User: I have a nanobody designed against the Roadblock/LC7 domain-containing protein of Epibacterium ulvae.

Target: MTPQRSRRAIEQELTAIRASAMGCGLVAFGDLKTQSVLAESRDAIWKGAQLERLFTEACQALSLLEHVAGQPDHLVALAPDEARIFVRHRHDIIMLAGADLTEMQALIPKVRDILHIGAT

Starting nanobody: QVQLVESGGGLVQAGGSLTLSCVASGRTSLILVMGWFRQAPGKEREFVAAINLRSGRTNYADSVKGRFTISRDDAKNTVYLQMNSLKPEETAVYYCAAVEFYPRGGRRVFLPYWGQGTQVTVSS

The two are predicted to dock like this:
């Protein structure tokens, strides 16, 4: 298969990731440099403006940590009823969000594979 | 659970100086890093300076090195940005940011926070 990088093709991949874990309601792909979402797949409960805000905040947190604390290849954030994981390769990021952190953490290797393939 | 409030913004002539403050309040005991970002009109928000509150390590964007200094007052949960030799292109809204870190068990959790921003205007 040719590595077609259209928004629709990327969103089909993101949907497959989201569907593989019952506790994941949001998967988004974006750019750290512009701090913008380029493609996404989300349950209806998630609003677009909420997605954009969370992605921007994650990019800034990653940047802050990288400057003075060192950075693992992913970041986990927790809120009372939701978990978020941000996986980075170069300036590409995939954000996962949902209710079940354990299921979403199991997705990290697959997310990394997609980031390596999508880095063109 | 953490609130960040910036102050010290305003109008200053090119070549002048300004000190920004960011006060953290609420449950601040786990804040690992604090720092500053800025967003000029029509541009993306960019990193300016950061400080690790555990180690004291600092870092700066290349464009501000030697002119800006980040510092802290741990007793007041406050971080300062001293900005010297200001240039017109540094006109922007300056945002304070902080990240809490929970290193317990096999799980590492980061909780980011942002202030509302303070306007800095550098006139030529």
């Amino acid at each position: 298969m040719t590595p077609q990088r259209s928004r629709r093709a990327i969103e089909q991949e993101l949907t497959a990731i989201r569907a593989s874990a019952m506790g994941c309601g949001l998967v988004a792909f974006g750019d750290l440099k512009t701090q913008s979402v380029l493609a996404e797949s989300r349950d209806a409960i998630w609003k677009g403006a909420q997605l954009e805000r969370l992605f921007t905040e994650a990019c800034q947190a990653l940047s802050l940590l990288e400057h003075v604390a060192g950075q693992p290849d992913h970041l986990v954030a927790l809120a009372p009823d939701e978990a978020r994981i941000f996986v980075r390769h170069r300036h590409d990021i995939i954000m996962l969000a949902g209710a079940d952190l354990t299921e979403m953490q199991a997705l990290i290797p697959k997310v990394r594979d997609i980031l390596h393939i999508g880095a063109t | 659970q953490v609130q960040l409030v910036e102050s010290g913004g305003g109008l200053v002539q090119a070549g002048g100086s300004l000190t920004l403050s960011c006060v953290a309040s609420g449950r601040t005991s786990l804040i690992l890093v604090m720092g500053w970002f800025r967003q000029a009109p029509g541009k993306e928000r960019e990193f300016v300076a950061a400080i690790n509150l555990r180690s004291g390590r600092t870092n700066y964007a290349d464009s501000v090195k030697g002119r800006f200094t980040i510092s802290r007052d741990d007793a007041k949960n406050t971080v300062y940005l001293q900005m010297n030799s200001l240039k017109p292109e540094e006109t922007a809204v300056y945002y304070c940011a902080a990240v809490e870190f929970y290193p317990r068990g096999g799980r590492r959790v980061f909780l980011p926070y942002w202030g509302q921003g303070t306007q800095v205007t550098v006139s030529s």

How does it sit?

Model: Its framework residues Phe37, Arg45 and Trp114 meet a target helix around Gln60, while Val33 of CDR1 rests on the target's Leu64, Leu65 and Val68. From CDR2, Asn52, Arg57 and Asn59 hydrogen-bond to the backbone of the target loop at His67 and Val68. CDR3 runs along a target strand, where the nanobody's Phe110 forms a backbone hydrogen bond with Val76.

Numbering is sequential along each chain, with no antibody scheme. Every structure and outcome here is computed, and none comes from measurement.

User: What does the CDR3 mutation R108L do?

Model: Arg108 only grazes the target's Val76. Replacing it is computed to be strongly unfavorable, and the mutant has no reliable pose. So faint a contact does not explain the drop.

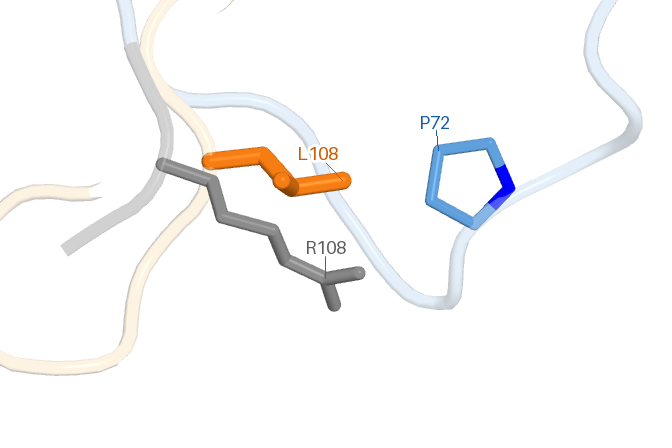
R108L near the target's Pro72, with the old side chain gray, the new one orange and target residues blue. Here and below, any dashes link polar atoms that lie close in one sampled model; the description keeps to bonds found in a majority of the models.

User: And P112R, further along CDR3?

Model: Pro112 lies against Ala61 of the target helix. The modelled interface deteriorates sharply, leaving the nanobody's placement uncertain. A long, charged arginine probably fits poorly against this small nonpolar spot.

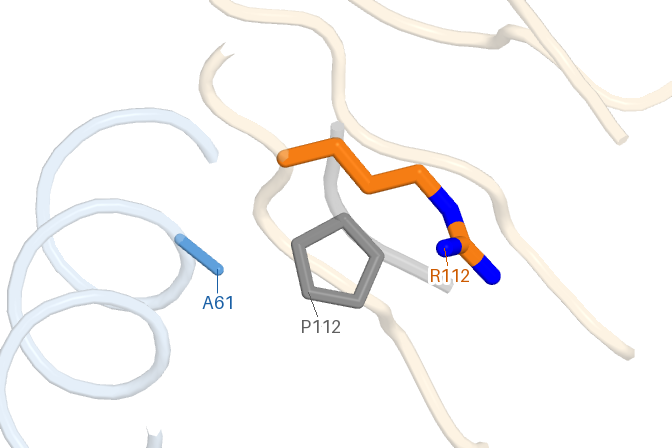
P112R beside the target's Ala61, with the mutant laid onto the earlier design's pose.

User: What about G35N/T58E?

Model: Gly35 in CDR1 brushes the target's Leu64, and Thr58 in CDR2 brushes its Val68. The pair comes out far behind in the prediction, without a dependable pose. Added polar bulk near a greasy surface may be the trouble, but either mutation could be responsible.

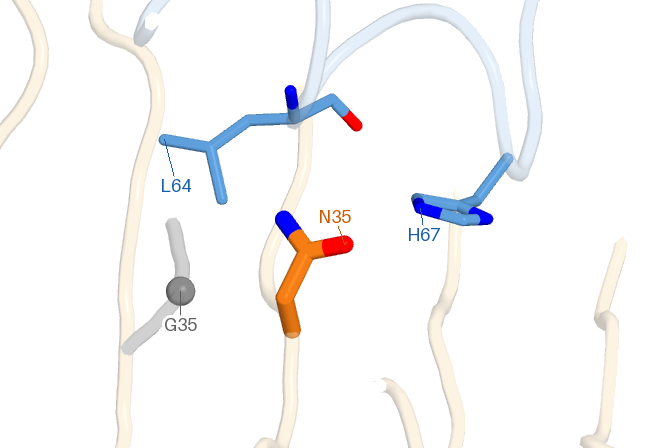
G35N with the target's Leu64 and His67.

User: How does A50F fare?

Model: Ala50 in CDR2 sits against the target's Val68. The mutant is heavily disfavored by the calculation and cannot be placed with confidence. Phenylalanine suits a nonpolar surface chemically, so lack of room is the likelier problem.

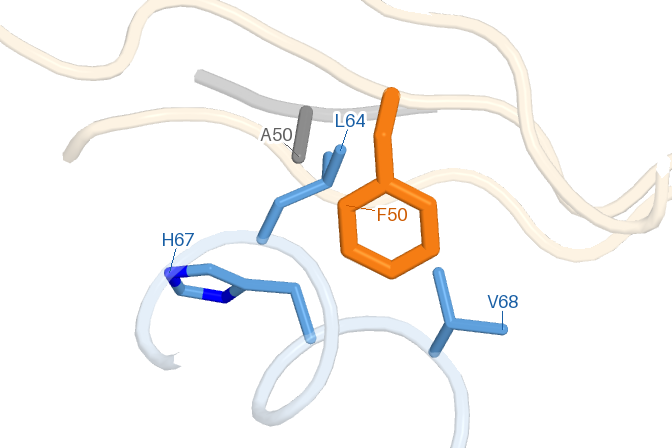
A50F with the target's Leu64, His67 and Val68.

User: And V33P/A97S?

Model: Val33 covers the target's Leu64, Leu65 and Val68, while Ala97, at the base of CDR3, scarcely reaches Leu64. Together the mutations are expected to reduce affinity greatly, and no convincing pose emerges. Proline may distort the backbone and serine adds polarity, though their effects cannot be separated.

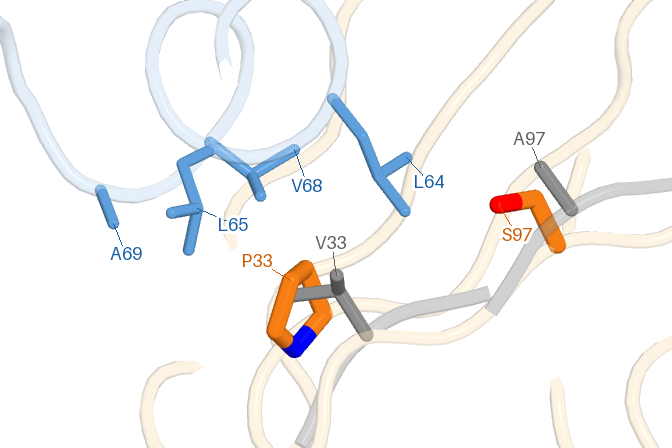
V33P/A97S with the target's Leu64, Leu65, Val68 and Ala69.

User: What about V33A by itself?

Model: This trims the valine on that same nonpolar patch. It is computed to be unfavorable, again with an uncertain pose. Valine's branched shape probably fills the space better than alanine or proline can.

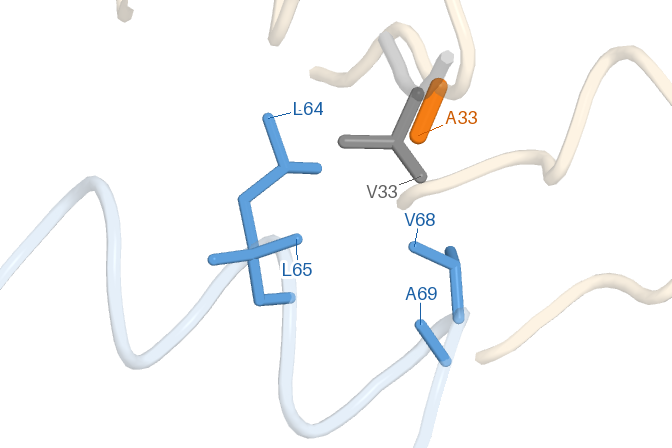
V33A facing the target's Leu64, Leu65, Val68 and Ala69.

User: And V109A in CDR3?

Model: Val109 leans on Leu78 of the target strand. The mutant comes out behind in the prediction and has no well-defined pose. Alanine likely gives up both nonpolar contact and valine's preference for an extended backbone.

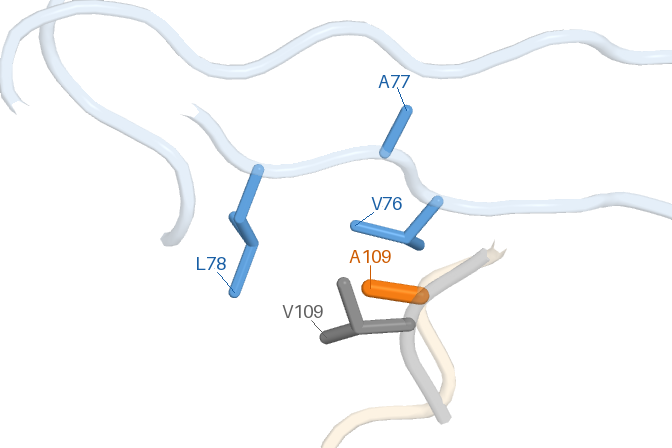
V109A alongside the target's Val76, Ala77 and Leu78.

User: What happens with R107N?

Model: Arg107 in CDR3 rests on the target's Leu101. The modelled interface improves, and this mutant replaces the starting design as the incumbent. Asn107 contacts the target's Val76 and hydrogen-bonds to its Gln105, suggesting that a short amide fits here. Elsewhere, the nanobody's Phe47 and Ala50 reach Leu64, and its Phe101 reaches Leu65.

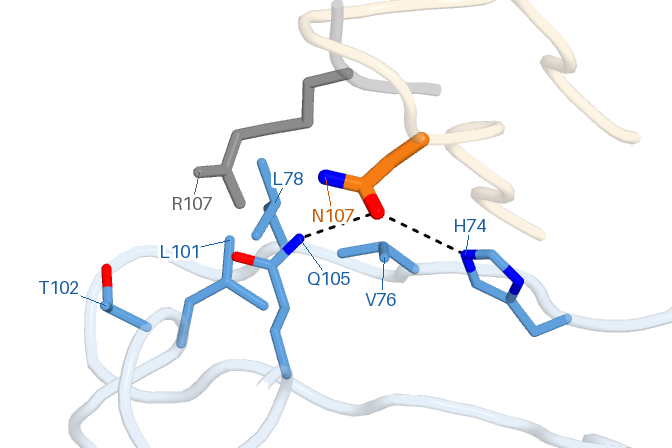
R107N among the target's Val76, Leu101 and Gln105.

User: What does R108L do on this background?

Model: Arg108 now forms a backbone hydrogen bond with the target's Val76. The mutation is disfavored by the calculation. Leu108 keeps that bond and touches the target's Pro72, and CDR3 gains some strand contact. However, the nanobody's Phe47 loses His67, its Val99 loses Ala61, and its Asn59 moves its hydrogen bond from the His67 backbone to that of Glu66. These mixed changes offer no clear cause.

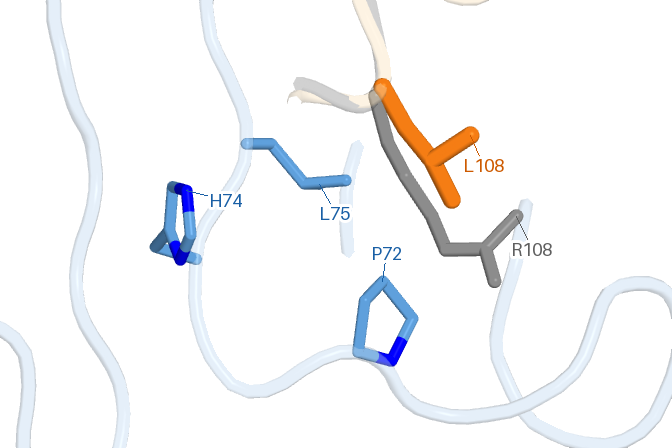
R108L near the target's Pro72, His74 and Leu75.

User: And N52L/R108K?

Model: Asn52 touches the target's Val68 and hydrogen-bonds to its backbone, while Arg108 pairs with Val76. This mutant is computed to be highly unfavorable, with no trustworthy pose. Leucine cannot make the asparagine's side-chain hydrogen bond, but the lysine may also contribute.

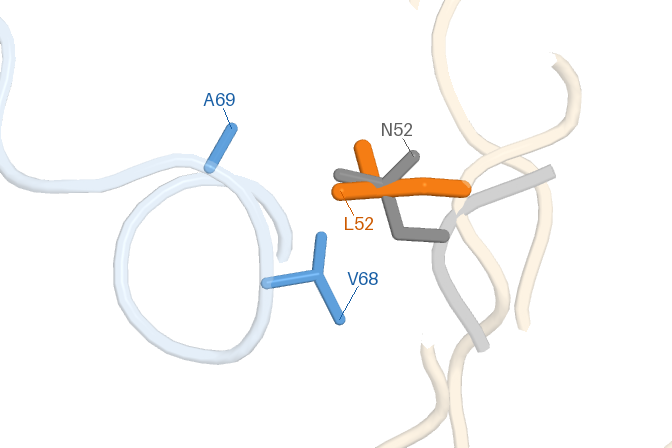
N52L beside the target's Val68 and Ala69.

User: What about F101L?

Model: The nanobody's Phe101, in CDR3, contacts the target's Leu65, Pro72 and Leu75. The mutant comes out ahead in the prediction and becomes the incumbent, keeping R107N. The new leucine only skims Leu65 and Leu75, while the nanobody's Val99 takes up contact with Leu64 as its Ala50 lets go. A smaller side chain may let CDR3 settle, though the contacts alone do not explain the gain.

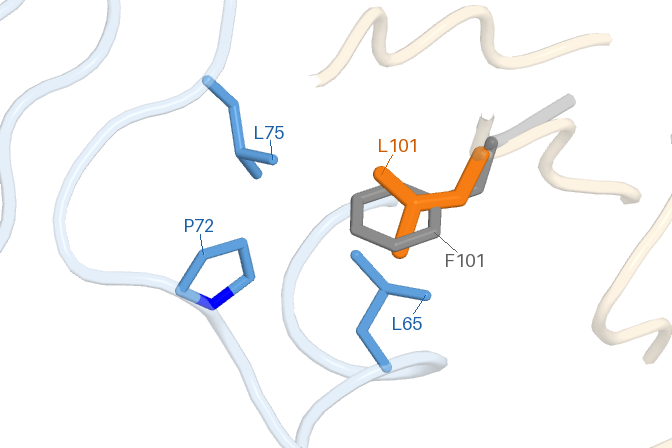
F101L with the target's Leu65, Pro72 and Leu75.

User: How about R108G/F110W?

Model: Arg108 touches the target's Pro72, Phe110 nestles among its Ala61, Leu62, Leu65, Leu75 and Phe86, and both pair with the Val76 backbone. The modelled interface deteriorates severely, and the pose becomes unreliable. Tryptophan could overfill the pocket, glycine could loosen the loop, or both.

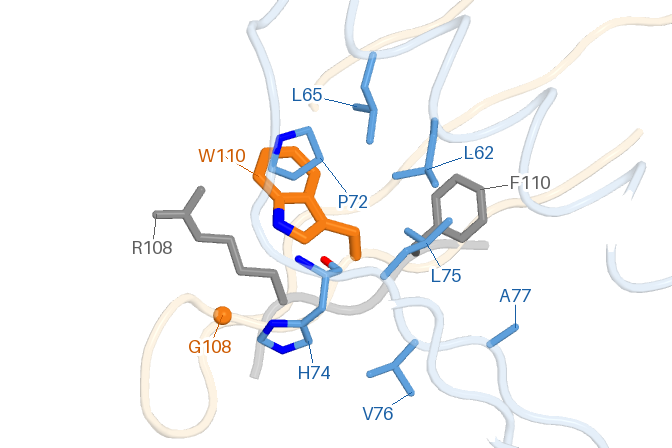
R108G/F110W with the target's Leu62, Leu65, Pro72, Leu75 and Val76.

User: And R108L/P112A?

Model: Arg108 has those same contacts with Pro72 and Val76, and Pro112 lies on the target's Ala61. The pair is expected to enhance affinity, so both mutations join the incumbent. Leu108 keeps the backbone bond and touches the target's Pro72 and Leu75, while Ala112 hardly meets Ala61. The nanobody's Arg104 gains Leu78, its Phe47 and Ala50 lose His67 and Val68 respectively, and its Asn59 switches to the Glu66 backbone.

Since R108L alone is disfavored on earlier backgrounds, removing the rigid proline may let the leucine fit. P112A is never seen alone, so the credit belongs to the pair.

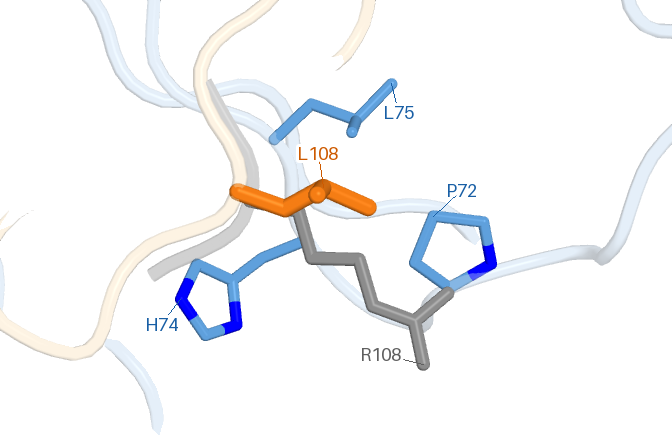
R108L, from the double mutant, with the target's Pro72, His74 and Leu75.

User: What does N107Y do?

Model: Asn107 touches the target's Val76 and hydrogen-bonds to its Gln105. The change is computed to be unfavorable. Tyr107 spreads over the target's Val76, Leu101 and Gln105 but lacks the hydrogen bond, and the nanobody's Phe47, Ala50 and Asn59 regain their earlier loop contacts. With arginine also trailing asparagine, a compact polar group seems to matter more here than bulk.

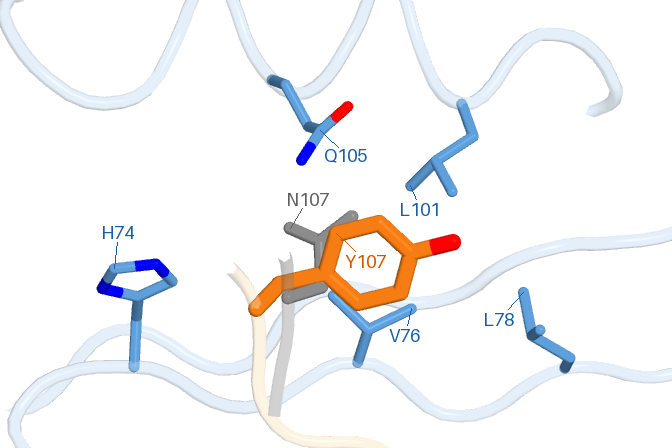
N107Y among the target's Val76, Leu101 and Gln105.

User: And L108M?

Model: Leu108 contacts the target's Pro72 and Leu75 and pairs with Val76. The prediction is essentially unchanged, so leucine stays. Met108 retains Pro72 and the backbone bond but loses Leu75. The nanobody's Phe110 gains Leu65 and its Leu111 gains Ala77, while its Arg104 leaves Leu78. These small trades plausibly cancel.

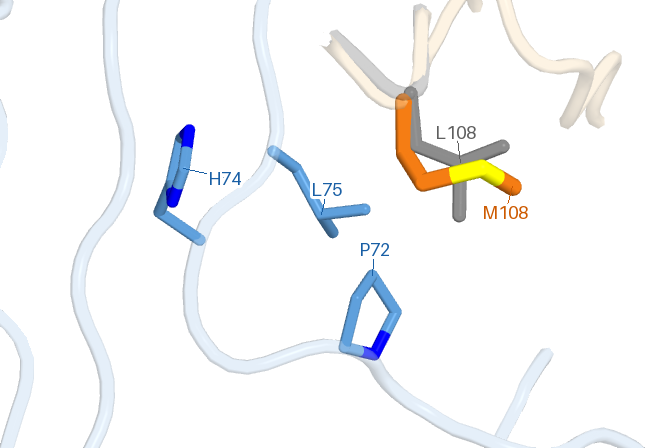
L108M near the target's Pro72, His74 and Leu75.

User: What about F110V?

Model: Phe110 now sits among the target's Ala61, Leu62, Leu75, Ala77 and Phe86, still paired with Val76. The mutant falls far behind in the prediction, with no credible pose. Valine is probably too short to fill a pocket that fits a phenyl ring.

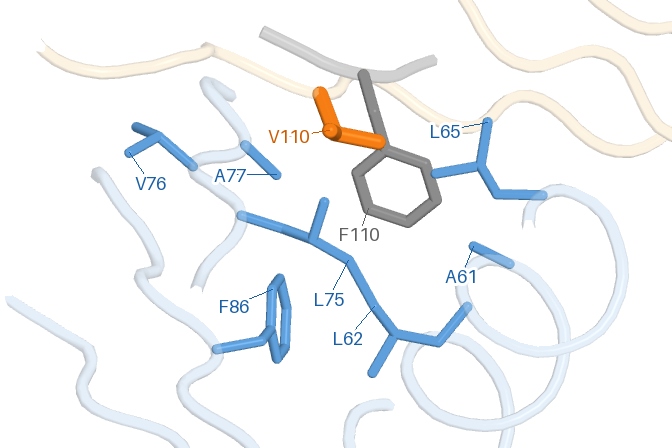
F110V amid the target's Ala61, Leu62, Leu75, Ala77 and Phe86.

User: And R57K in CDR2?

Model: Arg57 lies on the target's Val68 and hydrogen-bonds to the His67 backbone. The calculation rates the mutant about level, and the incumbent stands. Lys57 keeps the Val68 contact without the bond, and the nanobody's Arg104 loses Leu78. Neither lost interaction appears essential.

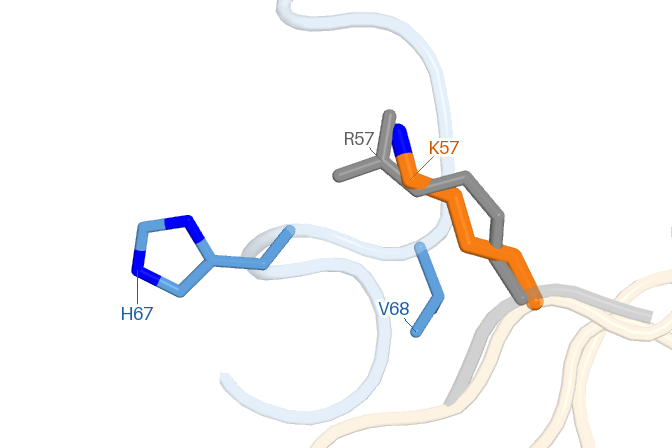
R57K beside the target's His67 and Val68.

User: How does N52L/F110Y fare?

Model: Asn52 touches and hydrogen-bonds to the target's Val68, and Phe110 fills the pocket between helix and strand. The combination is strongly disfavored by the calculation. Leu52 still touches Val68 but loses the bond, while the nanobody's Arg57 leaves Val68 and its Asn59 releases Glu66. Tyr110 keeps the backbone pairing and adds packing on the target's Val76, but loses Leu62. A weaker hold on the loop and a hydroxyl in a greasy pocket are both plausible causes.

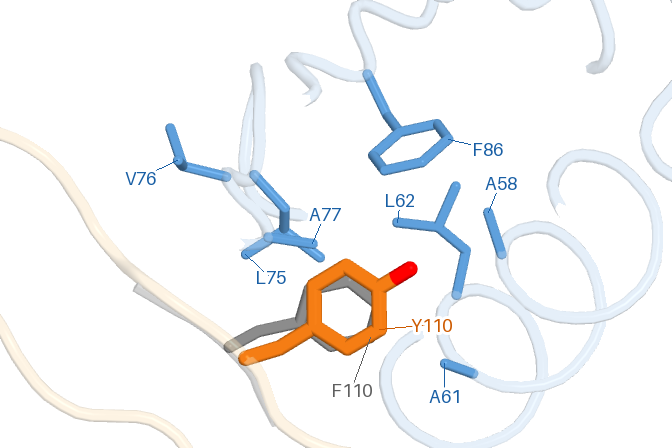
F110Y among the target's Ala61, Leu62, Leu75, Val76 and Phe86.

User: Which design is best overall?

Model: The one carrying F101L/R107N/R108L/P112A. It comes out far ahead of the start in the prediction, with moderate confidence in its modelled interface.

Final nanobody: QVQLVESGGGLVQAGGSLTLSCVASGRTSLILVMGWFRQAPGKEREFVAAINLRSGRTNYADSVKGRFTISRDDAKNTVYLQMNSLKPEETAVYYCAAVELYPRGGNLVFLAYWGQGTQVTVSS

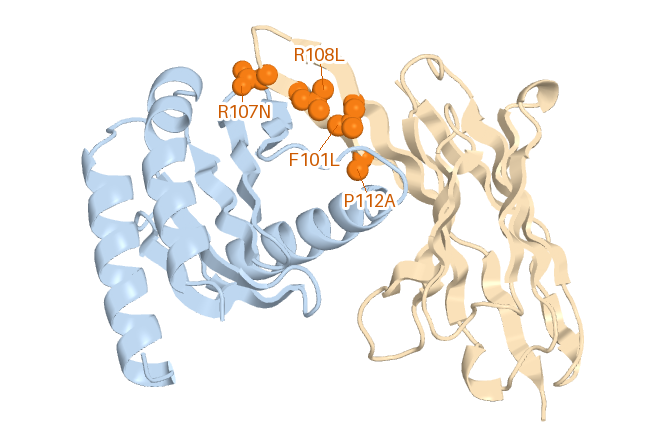
The whole final complex, with the target pale blue, the nanobody pale orange and the side chains that differ from the start as orange spheres.

User: What does this target want from a binder?

Model: The predictions favor a CDR3 whose backbone pairs with the target's Val76, with phenylalanine at nanobody position 110 filling the pocket around the target's Leu62, Leu75 and Phe86. They favor valine at 109 against the target's Leu78, valine at 33 over its Leu64, Leu65 and Val68, and a short amide at 107 to reach its Gln105.

Leucine is preferred to phenylalanine at nanobody position 101. Leucine or methionine suits 108, but the computed gain appears only alongside alanine at 112. In CDR2, position 57 accepts arginine or lysine, and Asn52 looks worth keeping for its bond to the target loop, though it is only ever changed with a second mutation.

The calculations argue against shrinking the nanobody's nonpolar anchors at 33, 109 and 110, and against phenylalanine at 50, tyrosine at 107 or arginine at 112. Larger rings at 110 also look risky, on the weaker evidence of double mutants.